# Editing a minibinder against a Bacteroidota phage protein

The target is a phage protein from Bacteroidota, possibly a single domain of it.

Target sequence: MPQILTQKEVTDLLGSKVGRRRKAIFFGKEIESLKKGEGLLITHKEWKDTTKLKTKPSTYYYNKYNKDSKNKILSIASVVDDYLLTKMV

The binder is a 92-residue miniprotein.

Starting sequence: SNLSDGDLQFIEISFNDFADDYPGASPEILARIRALLPRIHRRLSRKYGINPDADDEAQMEFMDAFEERMERLLKIIEAGGDPGAEADADDQ

The predicted pose of the binder on its target:
């Protein structure tokens, strides 16, 4: 039988069951704290050490923020030893 | 084809990231790799179960596998091999 859940029960369920399959976006809190036009500077080493990915930030954040949006949320530039993530909205 | 506009944009971004790591690769070799990427995307999407609801771990594995396939294609083309056969063979 279908169940109606309270807001608290939904939050608890998401934290215990669905949350196991969802991972936080890398540097997500820092990105969320940015105002339009502000940037986050991440070294190539910080990226590799934190994420363990071969994938670069432009590809990763396209999947997480920009893939299904007509409005670009982040702009990513690779500069010498760093990635610069700029908040666009 | 069954690739969305978002899938095509992913391919373009990922390819440009890859090409930046190989500035010495000839434009002709890179173009041959780029031409195979829609096919590789479809095969890897099936392997990793990629869809709008795919979990984050599957998406990360897909992204890294996609990068690895481009690297292998480059090595094969530089060695004179058949990149089309490699694009088809590495779904294991």
């Amino acid at each position: 039988m279908p169940q109606i859940l309270t807001q608290k029960e939904v939050t608890d369920l998401l934290g215990s069951k669905v949350g196991r399959r969802r991972k936080a976006i890398f540097f997500g809190k820092e990105i969320e704290s940015l105002k339009k036009g502000e940037g986050l500077l991440i070294t190539h080493k910080e990226w590799k050490d934190t994420t363990k990915l071969k994938t670069k930030p432009s590809t990763y954040y396209y999947n997480k923020y920009n893939k299904d949006s007509k409005n670009k949320i982040l702009s990513i530039a690779s500069v010498v030893d760093d990635y610069l993530l700029t908040k666009m909205v | 084809s069954n690739l969305s506009d978002g899938d095509l944009q992913f391919i373009e971004i990922s390819f440009n990231d890859f090409a930046d790591d190989y500035p010495g690769a000839s434009p002709e070799i890179l173009a041959r790799i780029r031409a195979l990427l829609p096919r590789i995307h479809r095969r890897l999407s099936r392997k990793y179960g990629i869809n709008p609801d795919a979990d984050d771990e599957a998406q990360m594995e897909f992204m890294d596998a996609f990068e690895e396939r481009m690297e292998r294609l480059l090595k094969i083309i530089e060695a004179g091999g058949d990149p089309g056969a490699e694009a088809d063979a590495d779904d294991q």

The site on the target is rich in lysine. It comprises a loop from K52 to K56, the following helix from S58 to K67, and loop residues K23 and F26. The binder meets it with helices 1 and 3.

All structures and changes in binding here are computed, not measured. Each design is compared with the baseline, the best design so far, which is initially the starting sequence.

## 1. S14->H and M60->E

Binder S14, in helix 1, grazes target T59, while binder M60, in helix 3, rests against target K23, F26 and L53. Predicted affinity decreases, and the baseline stands. No reliable pose emerges. A charge may suit the partly hydrophobic patch poorly, but either edit could be responsible.

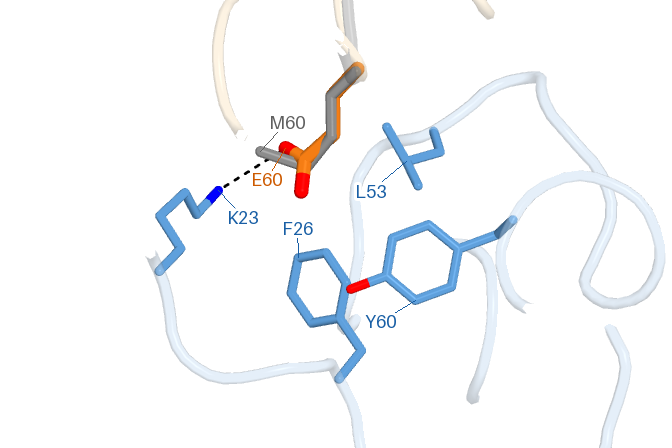
M60->E near target K23, F26, L53 and Y60, with the old side chain gray, the new one orange and target residues blue. Here and below, any dashes link polar atoms that lie close in one sampled model; the text goes by what most predictions agree on, which may be fewer bonds.

## 2. D64->E

In helix 3, binder D64 lies against target L53 and K54 and hydrogen-bonds to the K54 and T55 backbone and the T55 side chain. The edit is predicted to be advantageous and enters the baseline. Glutamate keeps these side-chain bonds, although a bond from its own backbone to T55 disappears, as does one between binder D17 and target S58. Its extra methylene may let the carboxylate reach the loop more comfortably.

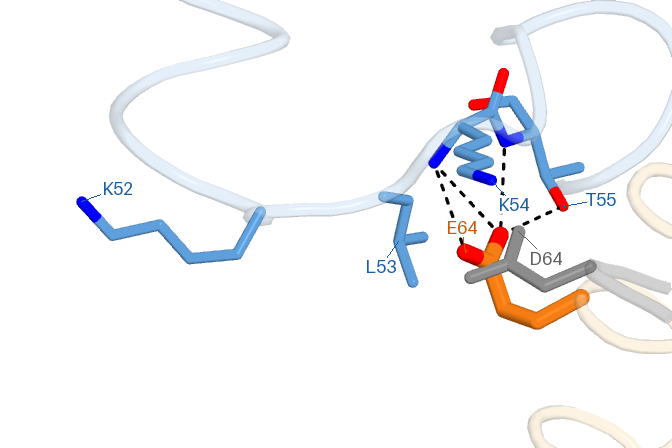
D64->E beside target K52, L53, K54 and T55.

## 3. D17->N and E57->F

Binder D17, in helix 1, hydrogen-bonds to target K56 and T59. Binder E57, in helix 3, only brushes target K23. Predicted affinity decreases sharply, and neither edit is kept. The model finds no convincing pose. Removing two negative charges plausibly weakens attraction to this basic site, though their effects cannot be separated.

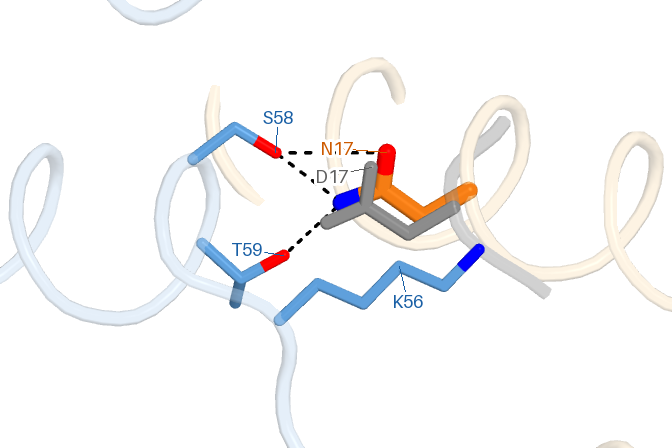
D17->N with target K56, S58 and T59.

## 4. D21->E and E64->L

Binder D21, in helix 1, forms a salt bridge with target K56, and binder E64 holds the target loop at K54 and T55. The pair is predicted to be damaging and is dropped. The pose is uncertain. Leucine cannot make the side-chain hydrogen bonds that both acids make at position 64, a likely cost, although D21->E may contribute.

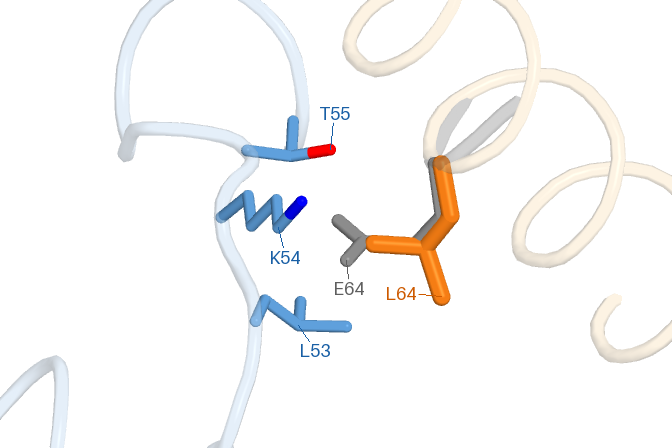
E64->L, laid onto the earlier design's pose, with target L53, K54 and T55.

## 5. D7->L and E57->A

Binder D7, in helix 1, pairs with target K67, while binder E57 sits at the fringe near target K23. A large decrease in predicted affinity leaves the baseline as it is. There is no dependable pose to inspect, but again two acids are gone, including a salt-bridge partner.

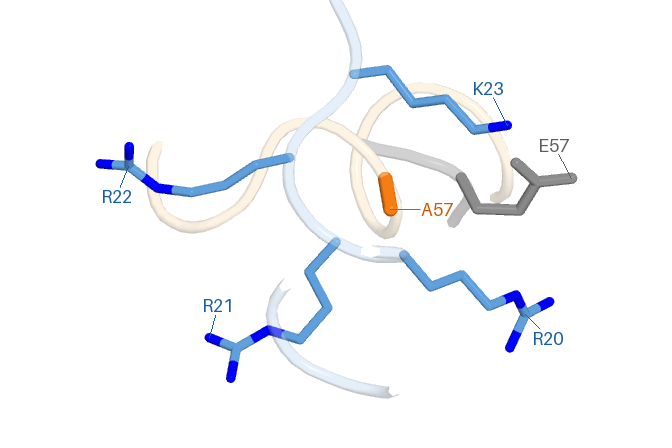
E57->A near target R20, R21, R22 and K23.

## 6. E57->Y

This time binder E57, with its glancing contact to target K23, changes alone. The edit is predicted to be tolerated, with no clear gain, so E57 stays. Tyrosine lies against target R21 and K23, perhaps making up for the lost charge. Since glutamate is dispensable here, suspicion in designs 3 and 5 leans toward D17->N and D7->L, without proof.

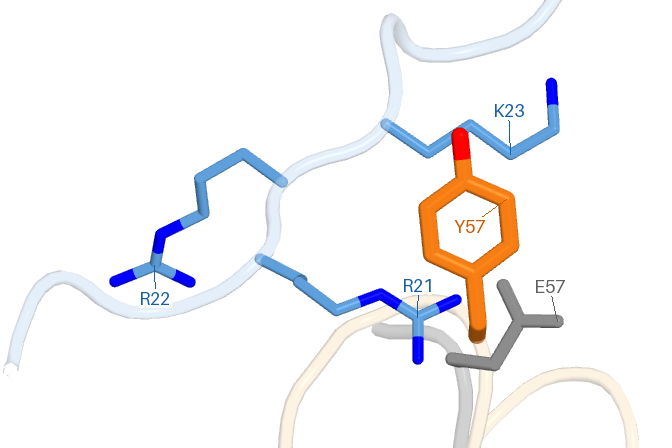
E57->Y beside target R21, R22 and K23.

## 7. E67->W

Binder E67, in helix 3, lies against target K54. Predicted affinity increases greatly, and W67 joins E64 in the baseline. Tryptophan contacts both K54 and K56 of the target. Binder S14 also gains a hydrogen bond to target T59, and binder D21 settles against K56. A lysine carries its charge on a long hydrocarbon stem, and the broad indole ring probably covers these stems better than glutamate can.

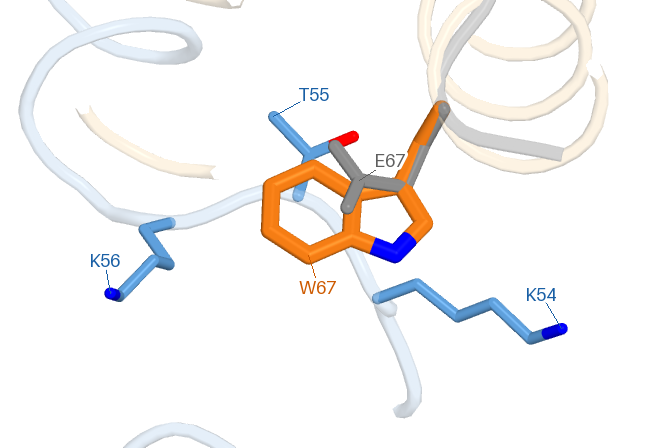
W67 in place of E67, with target K54, T55 and K56.

## 8. I13->V and E64->D

Binder I13, in helix 1, contacts target S58, T59 and Y62, and binder E64 bonds to the target loop. Together, the shorter side chains are predicted to be strongly damaging, and both are discarded. Each keeps its partners, but binder D17 and D21 lose some contact with target K56. Design 2 suggests that returning to aspartate explains part of the loss. Valine's share is unknown.

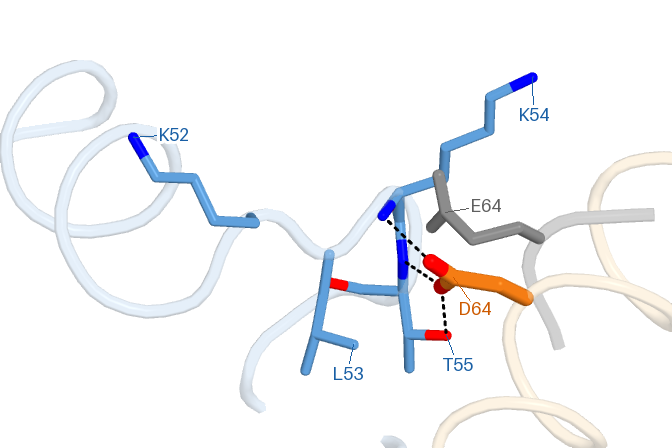
E64->D with target K52, L53, K54 and T55.

## 9. S14->A and Q59->Y

Binder S14 hydrogen-bonds to target T59, whereas binder Q59, in helix 3, has no stable partner. Predicted affinity increases, and both edits are carried forward. Alanine only skims target T59, while tyrosine leans on target N63 and hydrogen-bonds to it. Binder M60 gains contact with target Y60, and binder F10 loses contact with N63. The benefit could come from the new tyrosine contacts, from alanine's preference for helices, or from both.

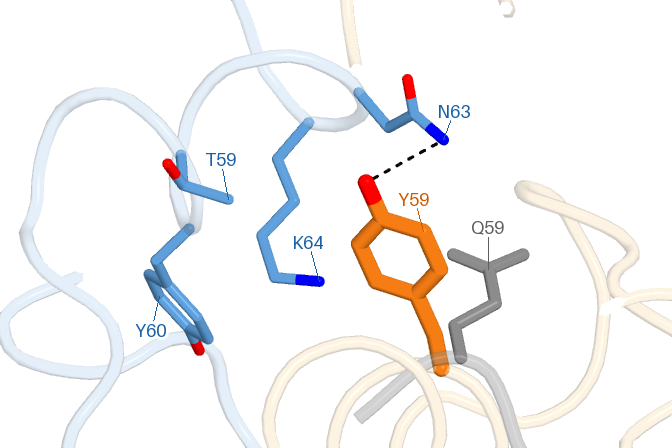
Q59->Y near target T59, Y60, N63 and K64.

## 10. M60->I

Binder M60 now nestles against target K23, F26 and Y60. With this edit, predicted affinity decreases steeply, so methionine stays. Isoleucine contacts only target L53, the pose shifts, and binder D17 loses hydrogen bonds to target K56 and T59. Hydrophobicity alone seems insufficient: the patch probably needs methionine's flexible, unbranched reach.

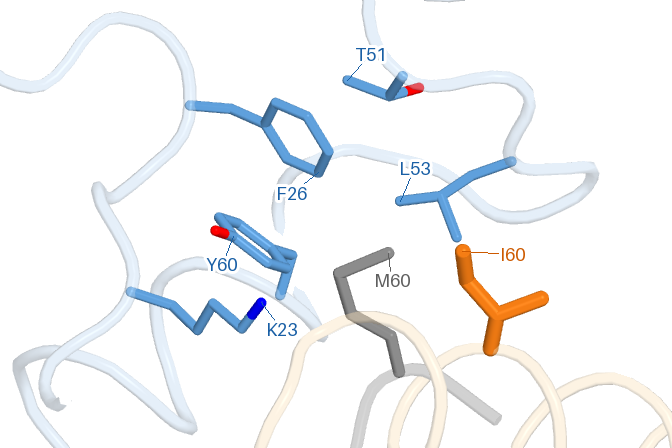
M60->I among target K23, F26, T51, L53 and Y60.

## 11. G6->E

Binder G6, in helix 1, hydrogen-bonds through its backbone to target Y62. The edit is predicted to be highly damaging and is not kept. Glutamate preserves that bond and adds a salt bridge with target K67, while binder M60 loses contact with target F26. These changes do not readily explain so large a loss, but they show that a new salt bridge need not help.

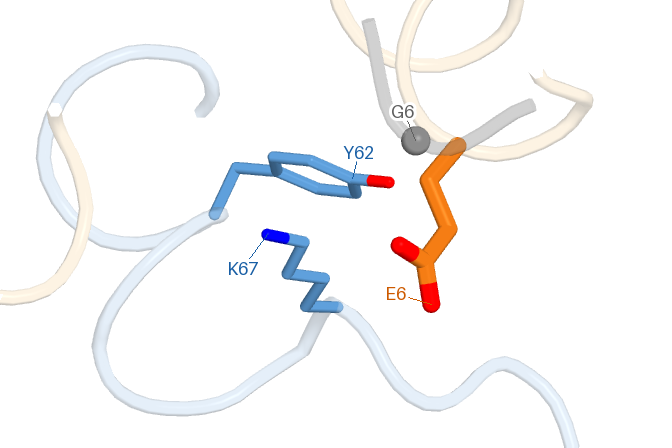
G6->E beside target Y62 and K67.

## 12. E12->R

Binder E12, in helix 1, makes no lasting contact with the target. Predicted affinity decreases greatly, and the baseline holds. Arginine finds no partner either, yet the pose moves, and binder D17 and D21 lose their bonds to target K56. Reversing a charge may weaken long-range attraction to the basic target or disturb the binder itself.

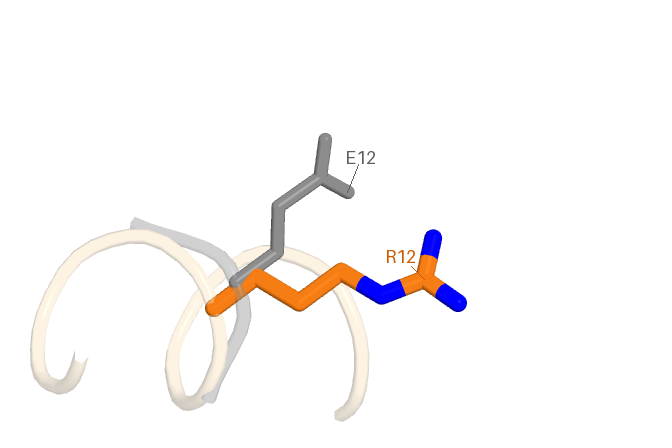
E12->R, with no target residue close enough to be drawn.

## 13. Y59->T

Binder Y59 touches and hydrogen-bonds to target N63. Predicted affinity is essentially unchanged, and Y59 is retained. Threonine hardly reaches N63, while binder D7 regains its salt bridge with target K67. The tyrosine contacts therefore look optional, hinting that S14->A mattered in design 9, although that edit is never tested alone.

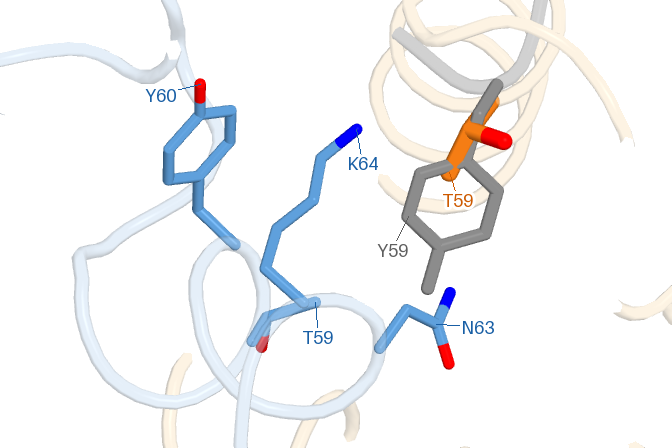
Y59->T near target T59, Y60, N63 and K64.

## 14. M63->W

Binder M63, in helix 3, fits against target T55, T59 and Y60. The edit is predicted to be severely damaging and is set aside. Despite its size, tryptophan makes only faint contact with target T55, T59 and N63. Its rigid ring probably cannot settle into the space that methionine fills.

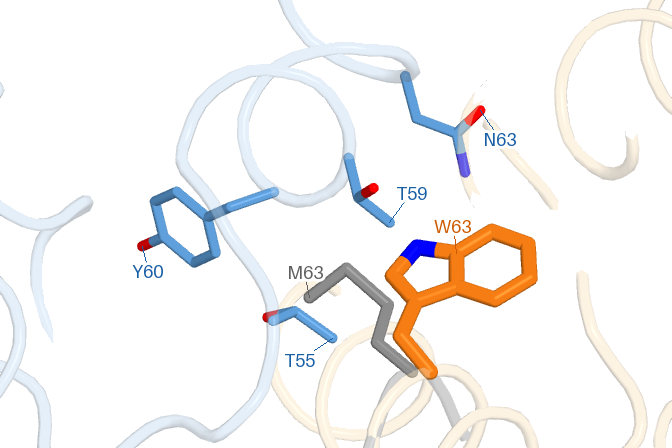
M63->W with target T55, T59, Y60 and N63.

## 15. D55->E and E57->D

Neither binder D55, in the loop before helix 3, nor binder E57 contacts the target steadily in the baseline. Predicted affinity decreases markedly, so both stay as they are. No trustworthy pose is found. Charge is conserved and the contacts offer no explanation, though the start of helix 3 may be disturbed.

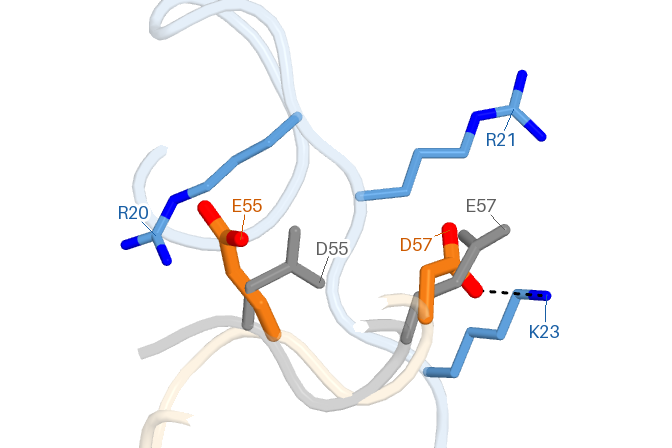
D55->E and E57->D near target R20, R21 and K23.

## 16. A14->Y

Binder A14 lightly touches target T59. A large decrease in predicted affinity follows, and alanine is kept. Tyrosine presses against target T55 and T59, but binder D17 and D21 lose their bonds to target K56. The ring may crowd out these neighboring interactions, which would also fit the result with histidine in design 1.

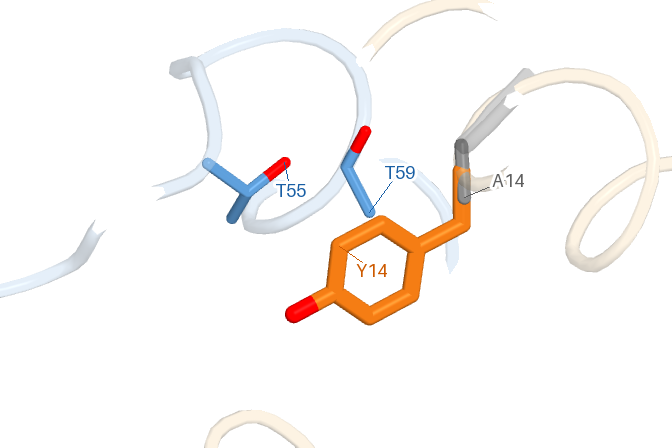
A14->Y beside target T55 and T59.

## What this target wants from a binder

The best design is design 9, which carries S14->A, Q59->Y, D64->E and E67->W. Its predicted affinity is far higher than that of the starting design, and its interface is modelled with confidence.

Final sequence: SNLSDGDLQFIEIAFNDFADDYPGASPEILARIRALLPRIHRRLSRKYGINPDADDEAYMEFMEAFWERMERLLKIIEAGGDPGAEADADDQ

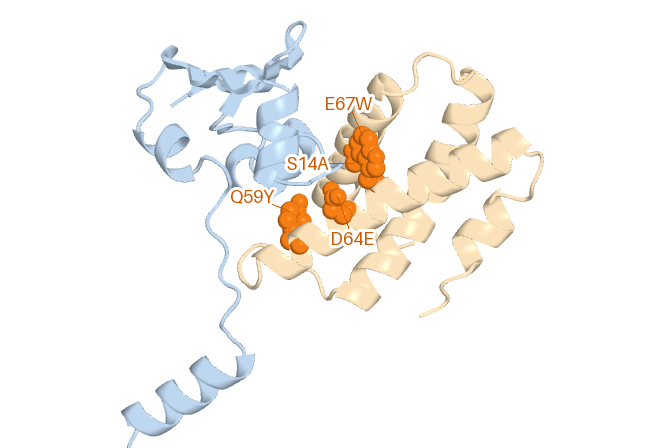
The final complex, with the target pale blue, the binder pale orange and side chains that differ from the start as orange spheres.

On binder helix 3, the predictions favor tryptophan at 67 across target K54 and K56, and glutamate at 64 bonding to the target loop. They favor flexible methionines at 60, against target K23, F26 and Y60, and at 63, against target T55, T59 and Y60. Binder positions 57 and 59 are more forgiving.

On binder helix 1, the favored arrangement has glycine at 6, a small residue at 14, and hydrophobic F10 and I13 against target Y62. Binder D17 and D21 engage target K56, while binder D56 and E71 pair with target K64 and K54, though none of these acids is tested alone.

The predictions argue against bulky rings at binder positions 14 and 63, isoleucine at 60 and a positive charge at 12. An added contact is no guarantee of improvement, especially when it comes at the expense of the bonds around the target's K54 to K56 loop.